# Minibinder edits against a bacterial UspA domain protein

Target, a bacterial UspA domain protein: MFKKILLATTGSPASFGAARVAFDMAKRYGSEVTIFHVLGVPTKAFSQVVNDVRTGEEIEVDEEYLAWVEEELKTTFAKQFEGADNAKIVLTTGAPPREILREARKQDTDLIVMAASSGENASYHKGYPGSTLQKVAKAARCPVLSVHRESASYWGGFSNILFGTDFSKQAESAFKFALSTARELDCDLTIFHALDISGKVLDQNEIEENLIVARKRIRETYVPLMGDFKNYDIEVWEGTPYVELVKLAREKGVDLICLAHHTRELDPEKARIGSTVEQVILRANCPVVSVSKPDKV

Starting binder: MLEKVLEEEDRVRFEASDGSMVAAYKKKNGILLMMPGGEHKVAKLTEEEFEEFIEKAPSLNNFDDVLEYLRS

A model of the two together, with the target as the first chain:
């Protein structure tokens, strides 16, 4: 579990939160860490170029330029390298989501770790934040861990996992990841479902019956998969899924939220808009892992 | 504000609170800027322009101020 971690980073100090979590996981769990940075540079004819900010002249991205960038990456992560037994830097050019996914497949990566984009302090992120993370999370064949800078300051390892389900096939894959993590690391596991009754008129008895039915569905769907694992709770609340997930995570002191990325939505606009995963990533006070494909569960 | 976070024989590195970074390479008279979102910018300077930048840098606040200075 967690043998190969790919830390996909923008290469700036803004990545420190995700880096801290990735390297602390490596120390706790004996992982190798690849610090992976993609230079998203345009291609002109047969070479890649950047423009000099003073003159507008094209400068070729050659070996000297790449060495320059690599030196700054080493400086950015120097503290992590000093404490790390098995870490390396990989630098490439291309489109970030494509290159991250390609590298993860090439290395047989167990976990991709990325900084989450969020908040009013992300002025440089207004045109860009979240799109690389969302594209990677949608297409990755392994789990993708998103880390806010603030949540990284308080993270002390995994001990209390919250798995949120919509009963989809992808949720089963996310559950297997959550259960495997809880077994190996001896964590508490909470299985959660939010009963979204918005737009419905139900009396109190109907609401309670729907909660009982949802709780039974969790037991029938997930408990048989646990074997002899006993360290779990079941929670079913009425409300908007991302709101209730974040509330429950705070109430229980959760240090990992595990969700499936919804890939069964046939409406492309719904699949892009307001996904529970996206909203939880933006609001959670702990790392969030998304599981879209079961290749590495 | 840009804070000087490293000074070595061949380079000086500045960081801003918004997560941007500026590295000035003395031997190359070059500046590499890295934005929090991963975009890179570069400038090549004459020796005189490089020395002026090093003196000016602590009075600049962020990546956009550096760009404005370099383009002026």
């Amino acid at each position: 579990m967690f043998k190969k971690i790919l830390l996909a980073t923008t290469g700036s100090p803004a990545s420190f939160g995700a880096a801290r979590v990735a390297f602390d996981m490596a120390k706790r769990y004996g992982s190798e860490v690849t610090i992976f940075h993609v230079l998203g540079v345009p291609t002109k004819a047969f070479s890649q170029v950047v423009n000099d900010v003073r003159t507008g002249e094209e400068i070729e991205v050659d070996e000297e330029y790449l060495a320059w960038v690599e030196e700054e990456l080493k400086t950015t992560f120097a503290k992590q390298f000093e404490g790390a037994d098995n870490a390396k830097i990989v630098l490439t050019t291309g489109a970030p989501p494509r290159e991250i996914l390609r590298e993860a497949r090439k290395q047989d990566t167990d976990l991709i770790v990325m900084a989450a984009s969020s908040g009013e302090n992300a002025s440089y992120h207004k045109g860009y934040p979240g799109s690389t993370l969302q594209k990677v999370a949608k297409a990755a064949r392994c789990p993708v861990l998103s880390v806010h800078r603030e949540s990284a300051s308080y993270w002390g390892g995994f001990s209390n996992i919250l798995f949120g389900t919509d009963f989809s096939k992808q949720a089963e894959s996310a559950f297997k990841f959550a259960l495997s993590t809880a077994r190996e690391l001896d964590c508490d596991l909470t299985i959660f479902h939010a009963l979204d009754i918005s737009g419905k008129v139900l009396d109190q008895n109907e609401i309670e019956e729907n909660l009982i039915v949802a709780r039974k569905r969790i037991r029938e769907t997930y408990v048989p998969l646990m074997g002899d694992f006993k360290n779990y709770d079941i929670e079913v609340w009425e409300g908007t899924p991302y709101v209730e997930l974040v509330k429950l995570a705070r109430e229980k002191g959760v240090d990992l939220i595990c969700l499936a990325h919804h890939t069964r939505e046939l409406d492309p606009e719904k699949a892009r808009i307001g996904s529970t995963v996206e909203q939880v990533i933006l609001r959670a006070n702990c790392p969030v892992v998304s599981v879209s494909k079961p290749d590495k569960v | 504000m840009l804070e000087k976070v490293l000074e070595e024989e061949d380079r000086v590195r500045f960081e801003a609170s918004d997560g941007s970074m500026v590295a000035a390479y003395k031997k190359k008279n070059g500046i590499l800027l890295m934005m929090p979102g991963g975009e890179h910018k570069v400038a090549k300077l004459t020796e005189e322009e490089f020395e002026e930048f090093i003196e000016k840098a602590p009075s600049l606040n962020n990546f956009d101020d550096v760009l404005e200075y370099l383009r002026s």

All structures and binding effects described here are computed predictions, and none is an experimental measurement.

## The binder's sheet and the target helix around Glu72

The first candidate makes the binder edits Arg11→Tyr/His40→Ile. Arg11, on strand 2, forms salt bridges with target Glu71 and Glu72 and hydrogen-bonds to Thr75. His40, in a loop, hydrogen-bonds to target His37 and rests against Leu39 and Val69.

Computed binding is about unchanged, and the starting binder remains the working design. Tyr11 hydrogen-bonds to target Glu72 and lies against it and Thr75, while Ile40 touches target His37 and Leu39. A long side chain that donates a hydrogen bond may make up for the lost salt bridges.

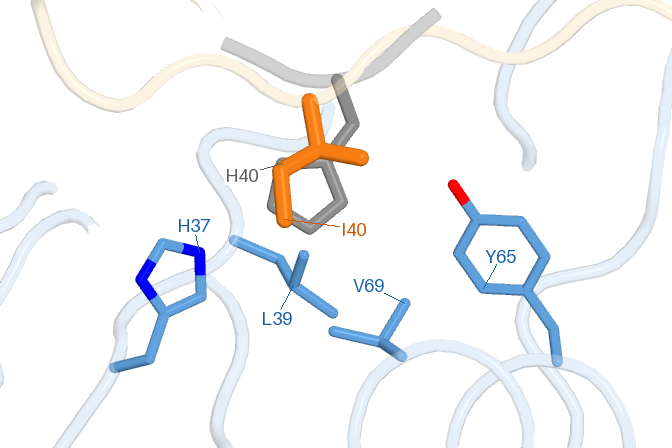
His40→Ile beside target His37, Leu39, Tyr65 and Val69, with the old side chain gray, the new one orange and the target's residues blue. Dashes in these pictures mark polar contacts in a single prediction; a bond that most other predictions lack is treated as absent in the text.

Next comes Tyr25→Met/Ala43→Tyr. On binder strand 3, Tyr25 lies against target Trp68 and hydrogen-bonds to Glu72; on strand 5, Ala43 touches target Arg54.

This candidate is far less likely to bind, by the model, and has no reliable placement on the target. Losing the ring beside target Trp68 could be responsible, as could crowding from a tyrosine at binder position 43.

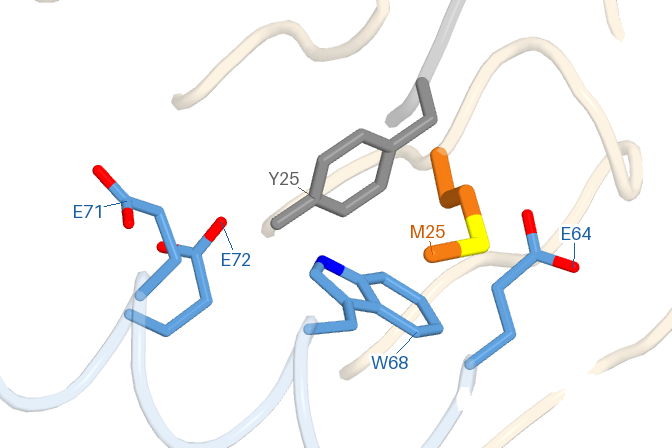
Tyr25→Met with target Glu64, Trp68, Glu71 and Glu72.

Arg11→Gly/Ile31→Met removes the side chain that pairs with target Glu71 and Glu72, and changes a strand 4 residue that only grazes target Trp68.

Computed binding goes down. Gly11 makes no lasting contact, and Met31 stays as marginal as the isoleucine. The lost arginine interactions are the likelier cause, though glycine also tends to destabilize a strand.

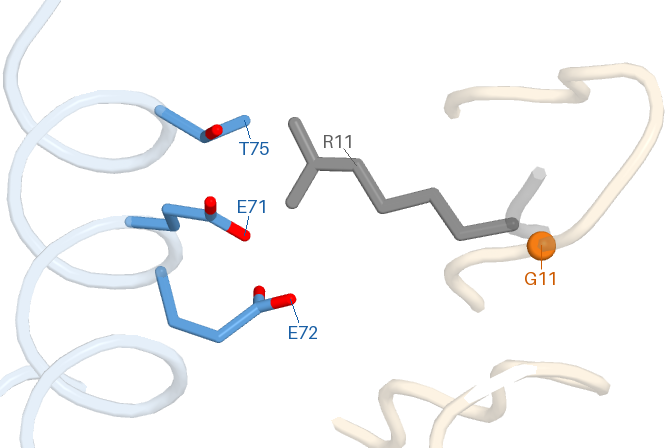
Arg11→Gly with target Glu71, Glu72 and Thr75.

## The target's Val53 loop and its glutamate pair

In Lys41→Phe/Leu70→Ile, both original binder residues lean on target Val53, from strand 5 and helix 2 respectively. Leu70 also touches target Arg54 and hydrogen-bonds to it through the backbone.

The candidate is predicted to bind worse. Phe41 still meets target Val53, but Ile70 keeps only the Arg54 interactions, and binder Phe63 and Asp64 leave target Tyr124. The new shapes may alter how the binder's helix 2 sits against the target.

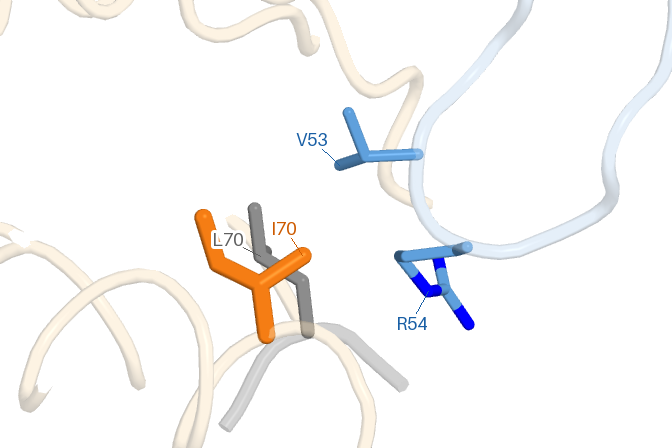
Leu70→Ile beside target Val53 and Arg54.

Arg11→Thr/Leu67→Val shortens two binder side chains: the arginine that reaches target Glu71, Glu72 and Thr75, and a helix 2 leucine resting on target Val53.

By the model, this version is less likely to bind. Val67 still touches target Val53, but Thr11 finds no stable partner, and binder Met21 and Ala23 come away from target Glu72. Threonine suits a strand, yet it is probably too short to bridge this gap.

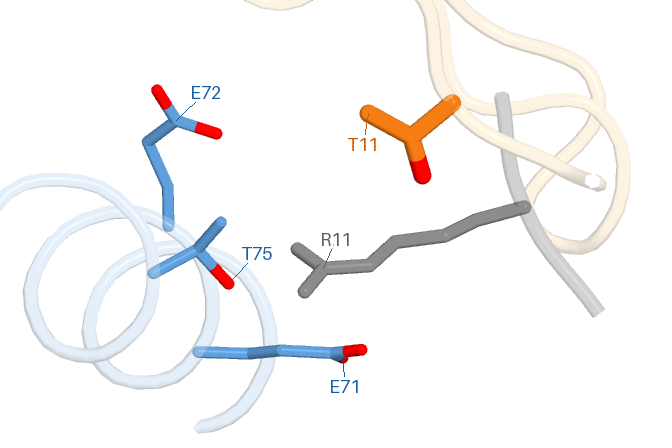
Arg11→Thr with target Glu71, Glu72 and Thr75.

Arg11→Glu/Glu15→Lys reverses two charges on binder strand 2, where Arg11 pairs with the target's glutamates and Glu15 lies against target Pro13.

Computed binding goes down sharply, and the model settles on no dependable complex. A glutamate facing target Glu71 and Glu72 would plausibly turn attraction into repulsion, although Lys15 may contribute too.

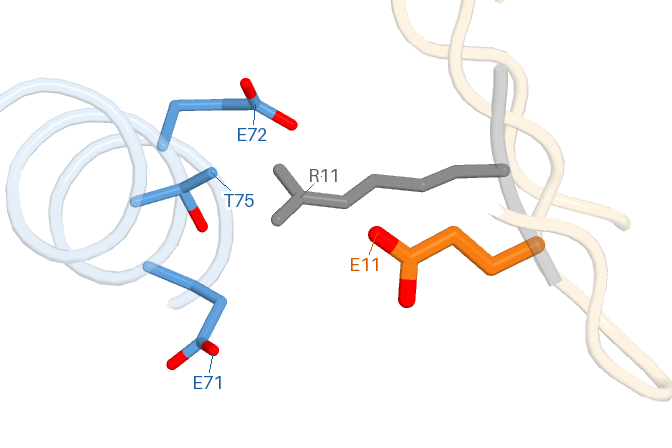
Arg11→Glu with target Glu71, Glu72 and Thr75.

## Binder strands 2 and 3, from target Trp68 to Pro13

Ala23→Lys/Tyr25→Arg puts two positive charges on binder strand 3. In the working design, still the starting sequence, Ala23 sits against target Glu72, and Tyr25 contacts both that glutamate and target Trp68.

The result is predicted to bind far worse, with no trustworthy arrangement from which to read contacts. Positive charge near an acidic patch is evidently not enough. Lysine may not fit where alanine sits, and arginine may be a poor substitute for the aromatic ring.

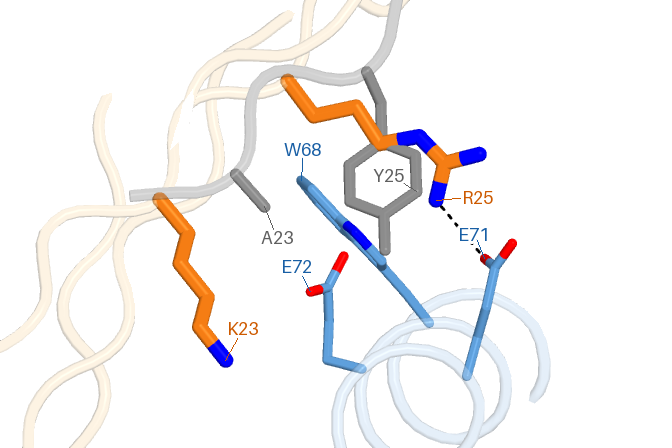
Ala23→Lys/Tyr25→Arg with target Trp68, Glu71 and Glu72.

Another candidate carries Arg13→Leu/Leu67→Phe. Binder Arg13, on strand 2, forms a salt bridge with target Glu72, hydrogen-bonds to that residue's backbone and to Thr76, and touches Thr75. Binder Leu67 contacts target Val53.

Here computed binding goes down. Phe67 keeps the Val53 contact, but Leu13 only brushes target Glu72. A new backbone hydrogen bond between binder Gly38 and target Gly40 apparently does not offset the loss of the arginine's polar network, which leucine cannot rebuild.

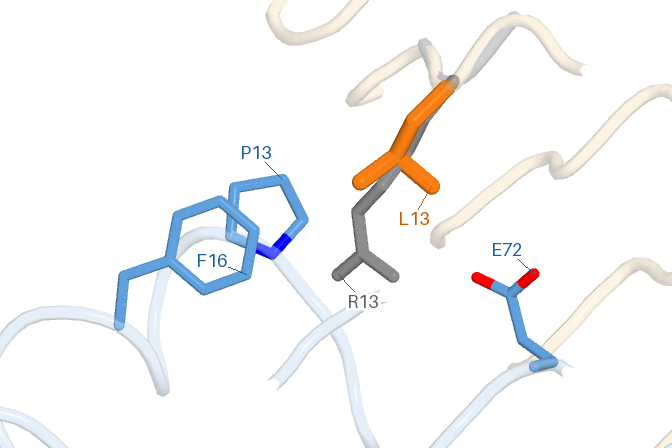
Arg13→Leu near target Pro13, Phe16 and Glu72, with the old binder laid onto the new pose.

Glu15→Ile/Tyr25→Val places branched hydrophobic residues where the binder touches target Pro13 and the target's Trp68 and Glu72, respectively.

The model makes this candidate much less likely to bind and cannot place it with confidence. Both new residues favor strands, so lost contacts seem a better explanation than a lost fold. Valine lacks the tyrosine's broad ring, although the effect of Ile15 cannot be separated out.

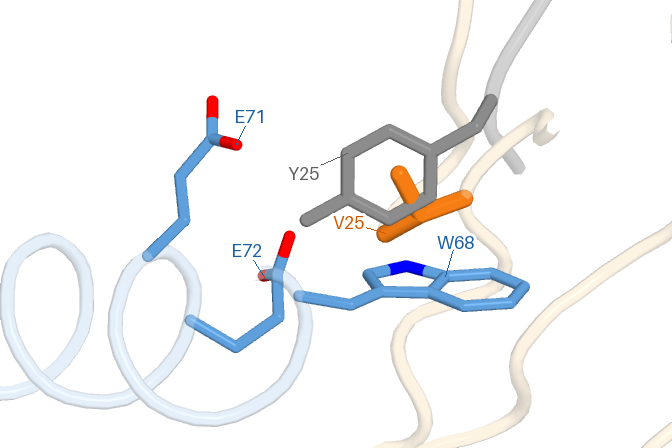
Tyr25→Val near target Trp68, Glu71 and Glu72, with the variant laid onto the earlier design's pose.

Arg13→Thr/Gly19→Asn changes the binder arginine that engages target Glu72, Thr75 and Thr76, along with a loop glycine that skims target Ser12, Pro13 and Ala14.

It is predicted to bind worse. Asn19 settles against target Ala14, and binder Glu15 gains a salt bridge with target Arg149, but Thr13 hardly reaches target Glu72. Again, gains elsewhere seem unable to replace what the arginine supplies.

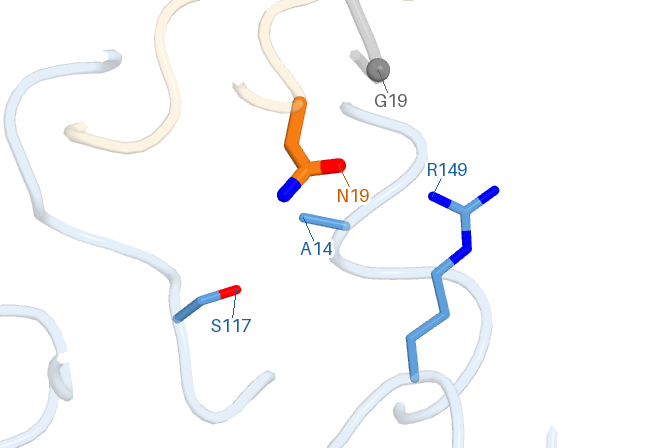
Gly19→Asn with target Ala14, Ser117 and Arg149.

With Arg13→Phe/His40→Tyr, aromatic residues replace that same arginine opposite target Glu72 and the binder histidine that sits among target His37, Leu39 and Val69.

Computed binding goes down steeply, leaving no reliable structure of the complex. Phenylalanine cannot make the arginine's salt bridge or hydrogen bonds, and tyrosine may be too large for the histidine's site. Either edit could account for the drop.

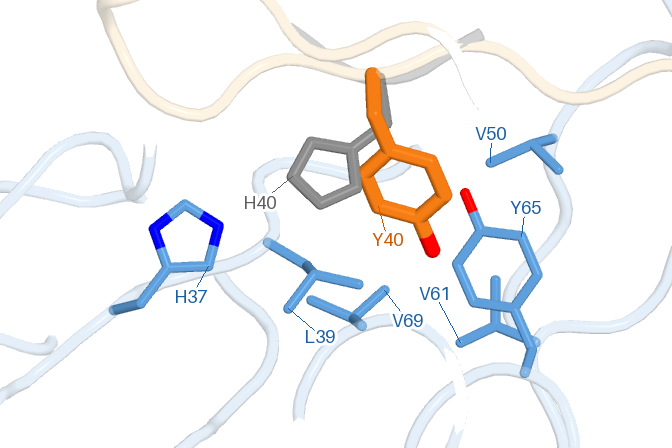
His40→Tyr among target His37, Leu39, Tyr65 and Val69, with the variant laid onto the earlier design's pose.

Val5→Leu/Tyr25→Phe alters a binder strand 1 residue with no regular target contact, and removes the hydroxyl from the tyrosine that touches target Trp68 and hydrogen-bonds to Glu72.

This candidate is about as likely to bind as the working design, by the model, and is not carried forward. The binder shifts, with Phe25 still on target Trp68 and binder Lys27 and Met34 joining it there. Set beside the methionine, arginine and valine variants, this suggests that the ring matters more than the hydroxyl, though each came with a second edit.

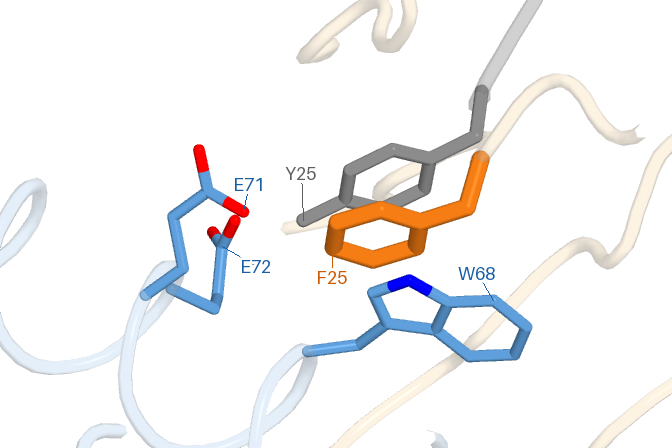
Tyr25→Phe with target Trp68, Glu71 and Glu72.

## Binder strands 3 and 5 and the target around Arg54

Ala24→Ser/Ala43→Val enlarges two binder alanines. Ala24, on strand 3, has no persistent contact with the target, while Ala43, on strand 5, touches target Arg54.

The candidate is predicted to bind far better and becomes the working design. Ser24 nestles against target Trp68 and Glu72 and hydrogen-bonds to both, and Val43 keeps the Arg54 contact. Binder Lys26 now lies along target Trp68 and pairs with Glu71, and binder Val22 meets target Ser12, while binder Met21 and Ala23 leave Glu72.

Neighboring side chains in a strand point in opposite directions, so this pattern suggests that strand 3 now presents its other set of residues to the target. Valine may also steady strand 5, and neither edit can take the credit alone.

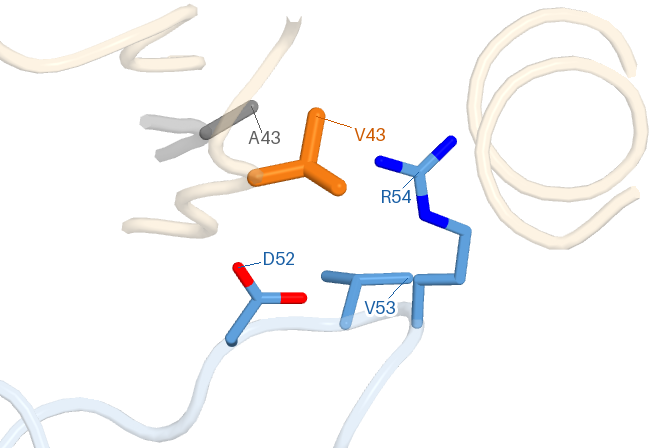
Ala43→Val beside target Asp52, Val53 and Arg54.

Glu39→Arg/Lys44→Arg is made on this new working design. Binder Glu39, in a loop, has only a glancing contact with target Gly40. Binder Lys44, on strand 5, forms a salt bridge with target Glu57 and backbone hydrogen bonds to Asp52 and Arg54.

Computed binding goes up, and both edits are kept. Arg39 forms a new salt bridge with target Glu120, while Arg44 preserves the lysine's interactions. Binder Ile31 gains contact with target Ile59 and Trp68, and binder Val22 moves from target Ser12 to Pro13. The added charge pair is a plausible cause, though it is not tested on its own.

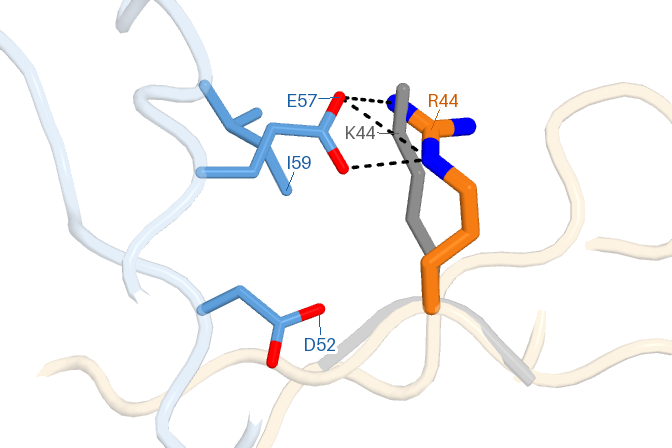
Lys44→Arg beside target Asp52, Glu57 and Ile59.

## The whole interface

The best design overall carries Ala24→Ser/Glu39→Arg/Ala43→Val/Lys44→Arg and is predicted to bind far better than the starting binder.

Final binder: MLEKVLEEEDRVRFEASDGSMVASYKKKNGILLMMPGGRHKVVRLTEEEFEEFIEKAPSLNNFDDVLEYLRS

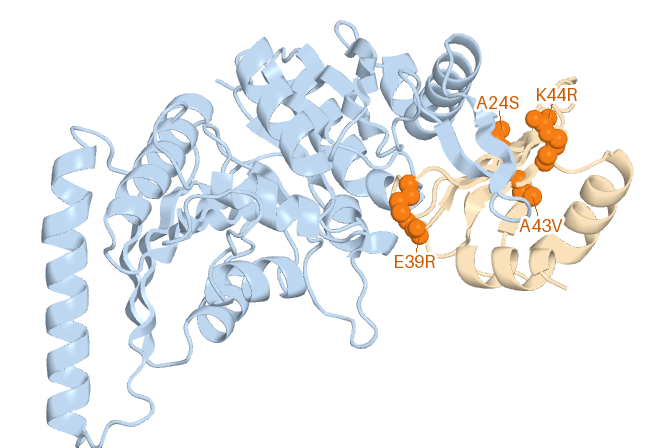
The final complex, with the target pale blue, the binder pale orange and the side chains that differ from the start as orange spheres.

Opposite the target's Glu71, Glu72, Thr75 and Thr76, the predictions favor long hydrogen-bond donors at binder positions 11 and 13. Arginine serves at both, and tyrosine appears tolerable at 11. Around target Trp68, they favor a small hydroxyl side chain at binder position 24, lysine at 26, and hydrophobic packing from Ile31 and Leu33.

Along the target's Asp52 to Arg54 stretch, the favored binder makes backbone hydrogen bonds through positions 42 and 44, has a compact valine at 43, and covers target Val53 with Lys41, Phe63 and Leu67. Binder His40 sits between target His37 and Tyr65. Complementary charges complete the interface, with binder Arg39, Arg44 and Glu49 facing target Glu120, Glu57 and Arg54 respectively.

The predictions disfavor candidates with a short or acidic residue at binder position 11, a short or nonpolar one at 13, lysine at 23 or tyrosine at 43. In the starting arrangement they also disfavor losing the ring at 25, although Tyr25 is not among the final design's main contacts. Because every edit is tested as part of a pair, these single-position preferences remain inferences.